# Substitutions in a nanobody against a bacterial ACB domain-containing protein

Target, a bacterial ACB domain-containing protein: MNLDDNFKSAADRATKLPKRPPNDILLQLYALYKQGNEGDVTGDRPGFADFEGRAKFDAWNKIKGKSNDEAKQEYISLVEKLEQEAAG

Starting nanobody, numbered sequentially along the chain: QVQLQESGGGLVQPGGSLRLSCAASGRTSRINSMSWFRQAPGKEREFVAVADRLVDRTFYADSVQGRFTVSRDDAKNTVYLQMNSLKPEDTAVYYCAIRLYFNYGGTIDYWGQGTQVTVSA

All structures and binding changes were computed rather than measured, and reflect each variant's predicted interface.

## 1. Positions 52, 53, 101 and 104

The first nanobody variant had asparagine in place of Asp52, leucine in place of Arg53, and phenylalanine in place of both Tyr101 and Tyr104. The predicted effect on binding was favorable, and it became the parent.

In CDR2, Asp52 had sat against the like charge of target Glu52, whereas Asn52 hydrogen-bonded to it. Relieving that repulsion plausibly helped, though no substitution was isolated. Leu53 kept a backbone hydrogen bond to target Asn23. In CDR3, Phe101 lay against target Leu26 and Tyr30, while Phe104 stayed on target Tyr30 and Tyr33 but lost the bond to Tyr75.

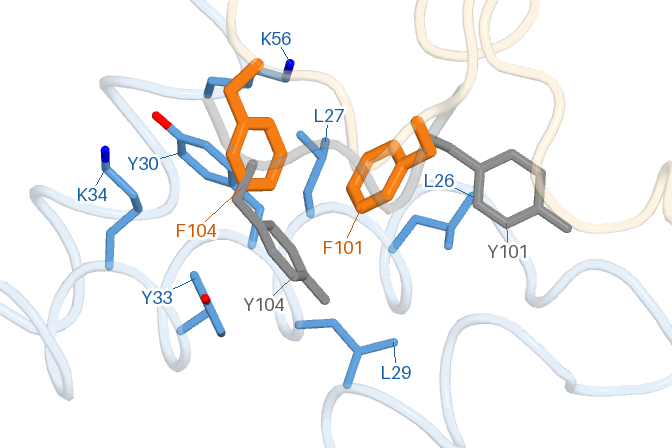
Phenylalanine in place of Tyr101 and Tyr104 near target Leu26, Tyr30 and Tyr33, with old side chains gray, new ones orange and target residues blue. These views use one predicted model apiece and draw its polar contacts as dashes; the description keeps to bonds found in a majority of the models.

## 2. Positions 54 and 101

Threonine in place of Leu54, with isoleucine in place of Phe101, was predicted to be strongly detrimental, and the parent stayed. Leu54 had nestled among target Asn23, Leu26, Leu27, Glu52 and Lys56. A short, polar threonine might fill that space poorly, but the variant could not be placed reliably enough to tell.

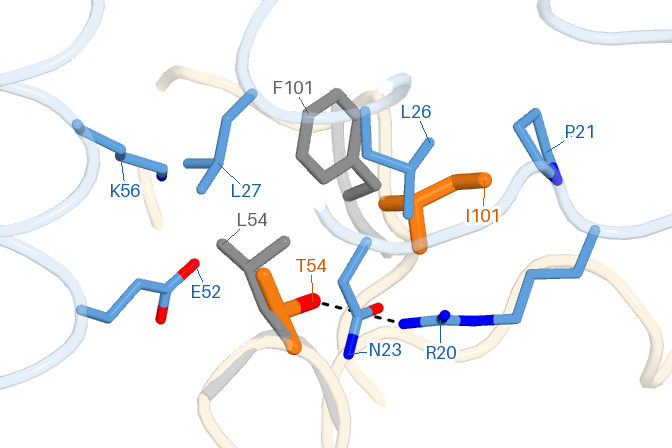
Threonine in place of Leu54 and isoleucine in place of Phe101, with target Asn23, Leu26 and Leu27.

## 3. Positions 30, 32 and 57

With isoleucine in place of Arg30 and lysine in place of both Asn32 and Arg57, the modelled grip tightened, making this the new parent.

In CDR1, Arg30 had rested on target Thr15. Ile30 instead met target Arg20, Pro21 and Leu26, whose aliphatic surfaces should suit it, although neighboring binder Ser29 lost its contacts. Lys32 formed a salt bridge with target Glu52 but approached the positive target Lys56. Lys57 remained on target Phe51.

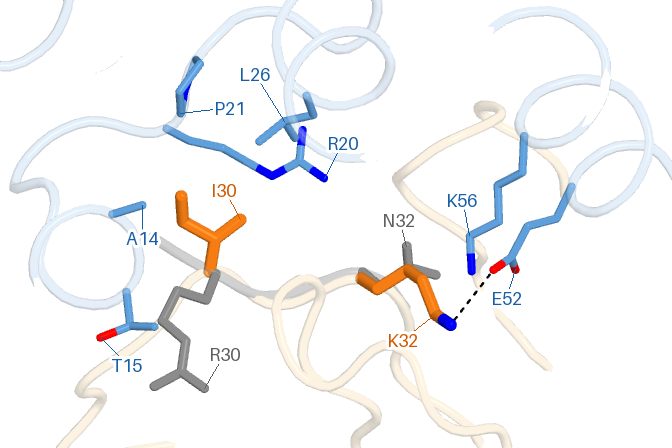
Isoleucine in place of Arg30 and lysine in place of Asn32, with target Pro21, Leu26 and Glu52.

## 4. Positions 102 and 104

Next came methionine in place of Phe102 and isoleucine in place of Phe104. The computed effect was very unfavorable, and both were dropped. Phe102 had covered target Ala14, Thr15 and Leu29; methionine left that patch for target Tyr30 and Tyr33, and Ile104 reached only Tyr30. The rings probably covered these separate patches more fully.

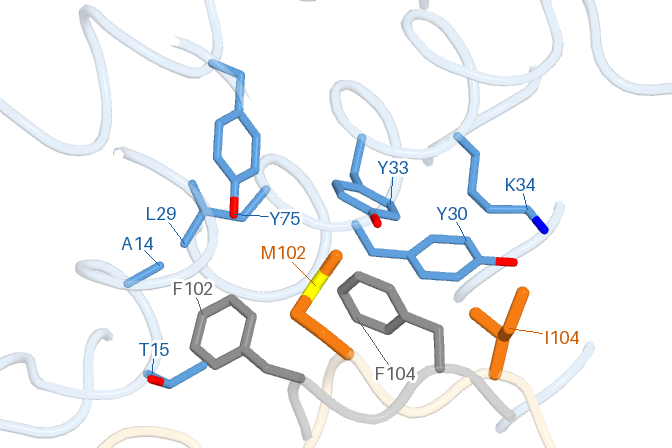
Methionine in place of Phe102 and isoleucine in place of Phe104, with target Ala14, Tyr30 and Tyr33.

## 5. Positions 30, 32 and 107

Valine in place of Ile30, glutamine in place of Lys32 and serine in place of Thr107 were together about neutral for predicted binding, and were not kept. Val30 retained only target Leu26. Gln32 hydrogen-bonded to target Glu52 and Lys56, and binder Arg99 gained a salt bridge to that glutamate, so polar gains may have offset lost packing. Position 107 made no lasting contact.

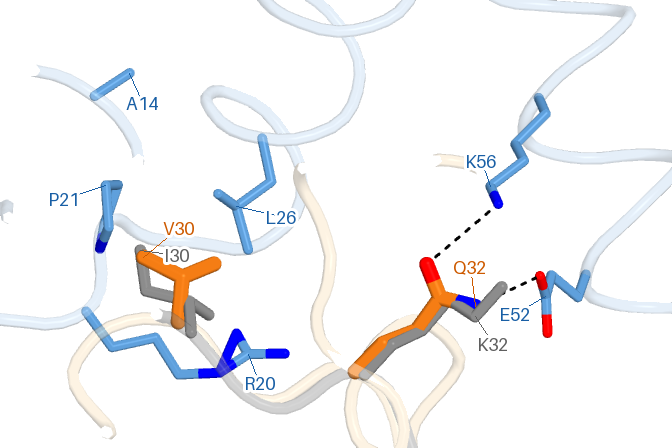
Valine in place of Ile30 and glutamine in place of Lys32, with target Leu26, Glu52 and Lys56.

## 6. Positions 32, 55 and 104

With arginine in place of Lys32, proline in place of Val55 and valine in place of Phe104, the expected grip was far looser, and the parent stood. No dependable binding geometry emerged. Proline may have distorted the loop where Val55 met target Phe51 and Glu52, and valine offered less surface for the target tyrosines.

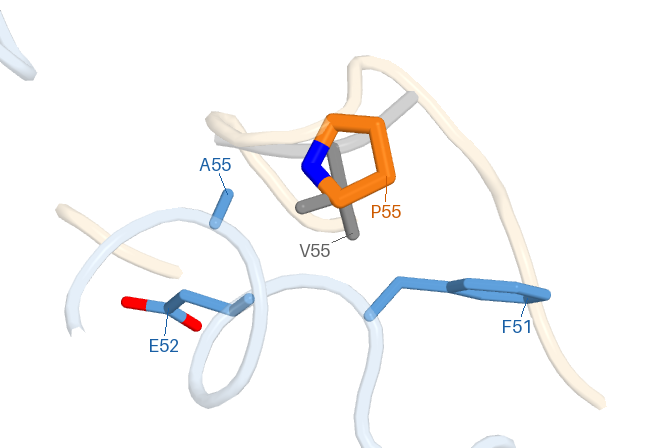
Proline in place of Val55, with target Phe51, Glu52 and Ala55.

## 7. Positions 32 and 34

This variant carried asparagine in place of Lys32 and arginine in place of Met34. The predicted effect was favorable, and it became the parent.

The restored Asn32 hydrogen-bonded to target Glu52, and binder Arg99 took over the salt bridge, though it too lay near target Lys56. A neutral residue at 32 may have left the glutamate freer to pair with Arg99. Arg34 had no persistent target contact, so the contacts do not explain any contribution it made.

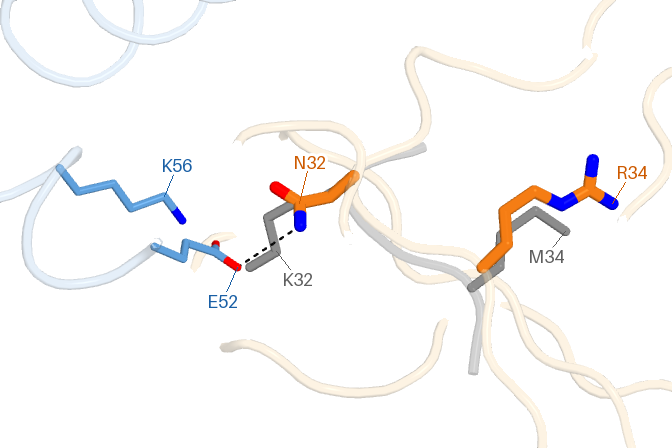
Asparagine in place of Lys32 and arginine in place of Met34, with target Glu52 and Lys56.

## 8. Positions 31, 57 and 59

Tyrosine in place of Ile31, tryptophan in place of Lys57 and glutamate in place of Phe59 were highly detrimental to modelled binding and were discarded. Tyr31 kept the backbone bond to target Arg20, and Trp57 stayed on target Phe51. Glu59, however, lost Phe51 and only grazed target Ala49. The nanobody shifted, and its Ile30 left target Pro21. A carboxylate was probably a poor replacement for a ring beside Phe51.

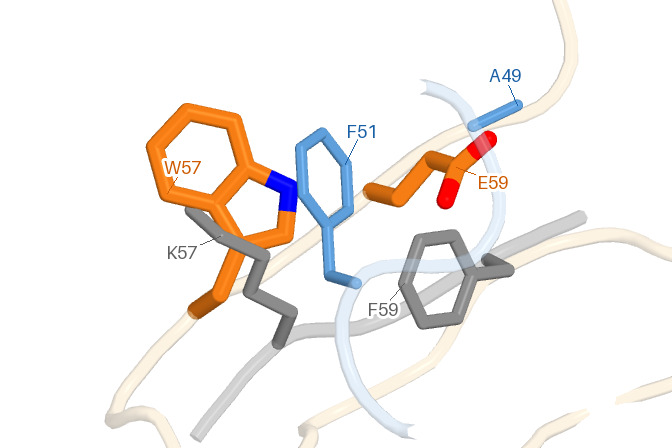
Tryptophan in place of Lys57 and glutamate in place of Phe59, with target Ala49 and Phe51.

## 9. Positions 30, 57, 101 and 104

With arginine in place of Ile30 and Lys57, and tyrosine in place of Phe101 and Phe104, the predicted grip was much looser, and the parent remained. Of these reversions, only position 30 changed partners, exchanging target Leu17, Arg20, Pro21 and Leu26 for Thr15. That lost packing was the likeliest cause.

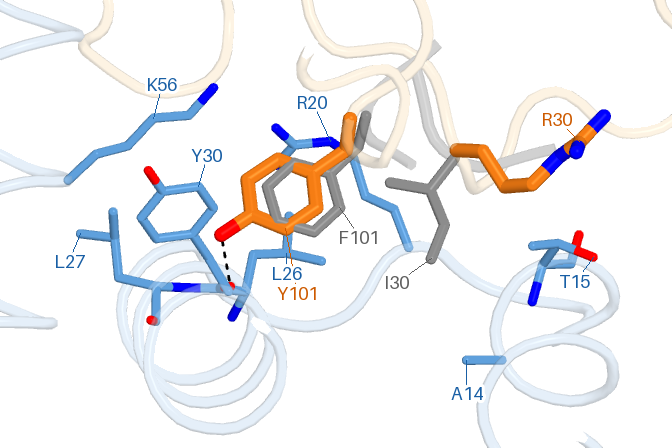
Arginine in place of Ile30 and tyrosine in place of Phe101, with target Thr15, Arg20 and Leu26.

## 10. Positions 29, 30, 57 and 104

Here arginine stood in place of Ser29, tryptophan of Ile30, proline of Lys57 and glycine of Phe104. The computed effect was severely unfavorable, and none was retained. The complex was too uncertain to read, but tryptophan could have crowded the site of Ile30, and glycine left no side chain for target Tyr30 and Tyr33.

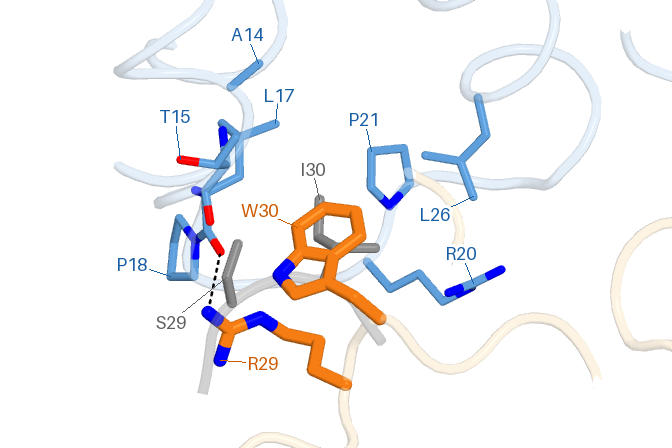
Tryptophan in place of Ile30 and arginine in place of Ser29, with target Thr15, Leu17 and Pro21.

## 11. Positions 53, 101 and 102

Tryptophan in place of both Leu53 and Phe101, with isoleucine in place of Phe102, was very detrimental to predicted binding and was set aside. The parent's residues had touched target Arg20, Leu26, and Ala14 with Thr15, respectively. The variant had no reliable placement, hinting that shape mattered as well as hydrophobicity.

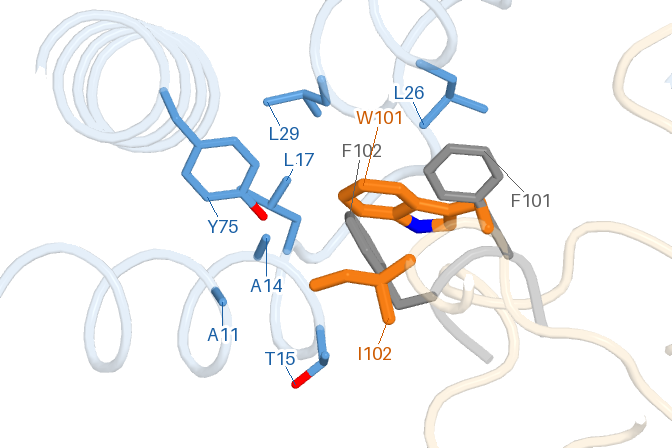
Isoleucine in place of Phe102 and tryptophan in place of Phe101, with target Ala14, Thr15 and Leu26.

## 12. Positions 30, 32 and 54

With arginine in place of Ile30, serine in place of Asn32 and phenylalanine in place of Leu54, the modelled grip was far looser, leaving the parent unchanged. No trustworthy arrangement was found. Serine may have fallen short of target Glu52, and phenylalanine may have been too bulky beside target Leu26 and Leu27.

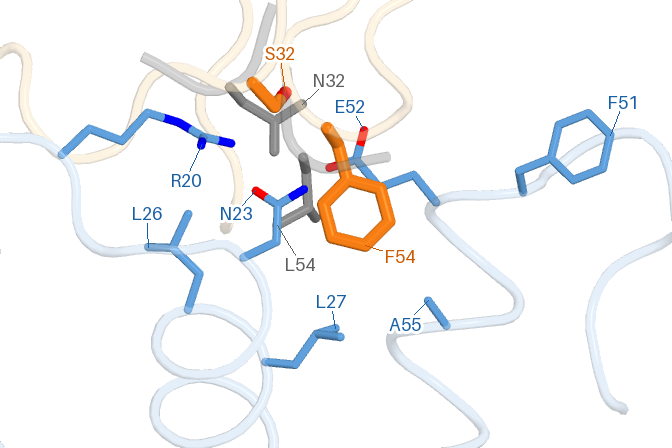
Phenylalanine in place of Leu54 and serine in place of Asn32, with target Leu26, Leu27 and Glu52.

## 13. Positions 30, 32 and 57

This variant combined serine in place of Ile30, glutamine in place of Asn32 and arginine in place of Lys57. The predicted effect was strongly unfavorable, and it was dropped. Ser30 bonded to the backbone of target Thr15 but gave up the isoleucine's packing, and binder Leu54 lost target Leu26. Gln32 and Arg57 still engaged target Glu52 and Phe51, so suspicion fell mainly on position 30.

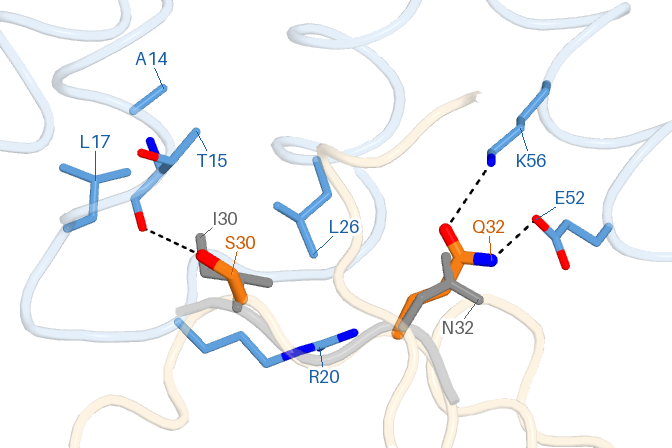
Serine in place of Ile30 and glutamine in place of Asn32, with target Thr15, Leu26 and Glu52.

## 14. Positions 31, 54 and 101

Tyrosine in place of Ile31, isoleucine in place of Leu54 and tryptophan in place of Phe101 were sharply detrimental to computed binding and went no further. Tyr31 preserved its backbone bond, but Ile54 no longer packed against target Asn23 or Lys56. Trp101 spread onto target Ala14 and Leu29 while binder Phe102 lost Ala14, suggesting that the larger ring displaced its neighbor.

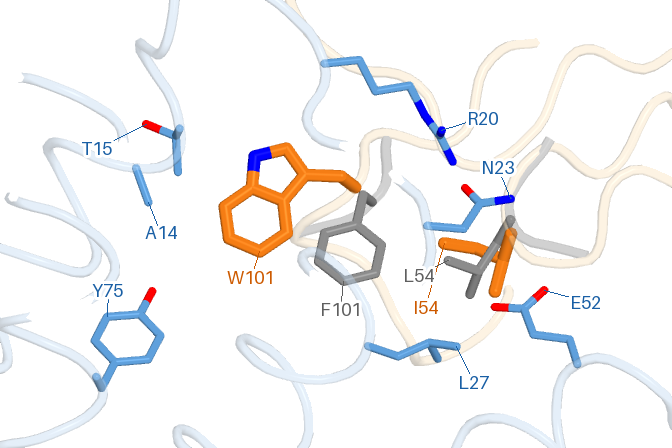
Isoleucine in place of Leu54 and tryptophan in place of Phe101, with target Ala14, Asn23 and Leu27.

## 15. Positions 30, 55, 57 and 101

With threonine in place of Ile30 and Lys57, and isoleucine in place of Val55 and Phe101, the expected grip was much looser, and the parent was kept. The new isoleucines maintained contact, but Thr30 merely brushed the target. Binder positions 57 and 59 both lost target Phe51, and Leu54 lost target Leu26 and Glu52. Thinner packing across CDR1 and CDR2 probably explained the decline.

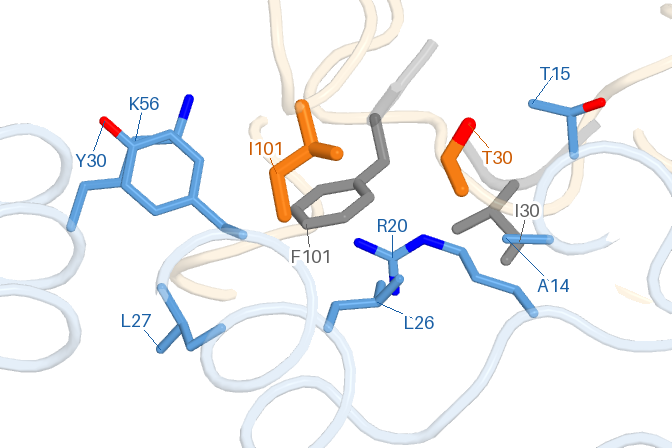
Threonine in place of Ile30 and isoleucine in place of Phe101, with target Thr15, Leu26 and Tyr30.

## 16. Positions 55 and 99

Tyrosine in place of Val55 came with glutamine in place of Arg99. The modelled effect was very unfavorable, and neither was kept. Gln99 lost the salt bridge to target Glu52, and Tyr55 left that glutamate for target Ala55 while retaining Phe51. Binder Leu53 also detached from target Arg20 and Asn23. Either the missing charge or the added bulk could have been responsible.

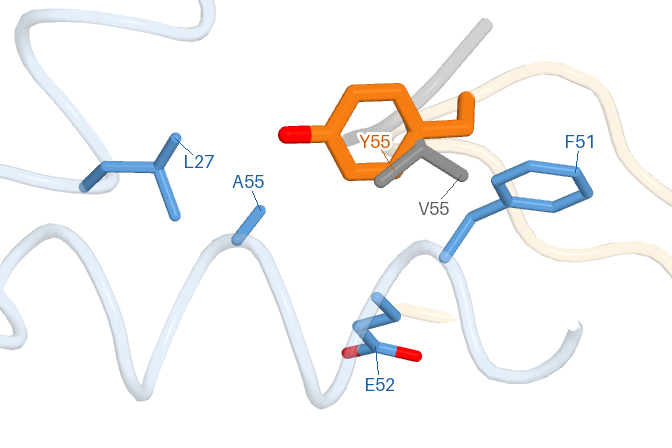
Tyrosine in place of Val55, with target Phe51, Glu52 and Ala55.

## 17. Positions 57 and 104

Arginine in place of Lys57, with tyrosine in place of Phe104, was roughly neutral for predicted binding, so the parent stayed. Arg57 still lay on target Phe51, and Tyr104 on target Tyr30 and Tyr33. This tolerance suggested that the loss in variant 9 came from Arg30, Tyr101 or both.

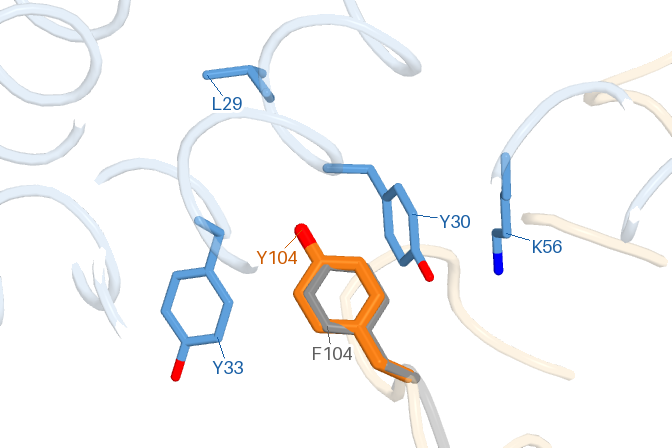
Tyrosine in place of Phe104, with target Tyr30 and Tyr33.

## 18. Positions 29, 57 and 102

With histidine in place of Ser29, isoleucine in place of Lys57 and valine in place of Phe102, the computed grip was far looser, and the variant was discarded. Its position on the target was uncertain. Histidine may have disrupted the bond from Ser29 to the backbone of target Thr15, and valine may have been too small to cover target Ala14 and Thr15.

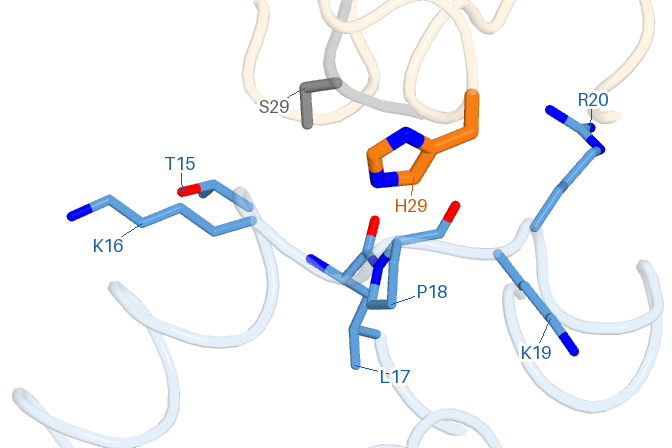
Histidine in place of Ser29, overlaid on the parent's pose, with target Thr15, Leu17 and Arg20.

## What the predictions favor

The best design was variant 7, which built on variants 1 and 3 and was predicted to bind far better than the start, with a confidently modelled interface. Its new residues were Ile30, Arg34, Asn52, Leu53, Lys57, Phe101 and Phe104.

Final sequence: QVQLQESGGGLVQPGGSLRLSCAASGRTSIINSRSWFRQAPGKEREFVAVANLLVDKTFYADSVQGRFTVSRDDAKNTVYLQMNSLKPEDTAVYYCAIRLFFNFGGTIDYWGQGTQVTVSA

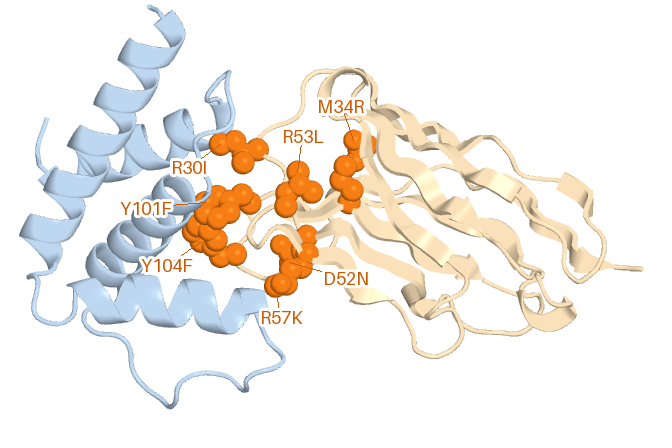
The final complex, with the target pale blue, the binder pale orange and side chains that differ from the start as orange spheres.

Because substitutions always came in groups, the preferences at single positions are inferences. The predictions favor closely fitting hydrophobic residues around target Leu26: isoleucine at binder position 30, leucine at 54 and phenylalanine at 101. They also favor phenylalanine at 102 against target Ala14 and Thr15, and phenylalanine or tyrosine at 104 against target Tyr30 and Tyr33. Target Phe51 was best served by binder Val55, Phe59 and a long lysine or arginine at 57. For target Glu52, they favor neutral amides at binder positions 32 and 52, with Arg99 supplying the countercharge.

The predictions argue against an acid at binder position 52 or 59, a polar or charged residue at 30, reshaping Leu54, extra bulk at 55 or 101, and removing the rings at 101, 102 or 104.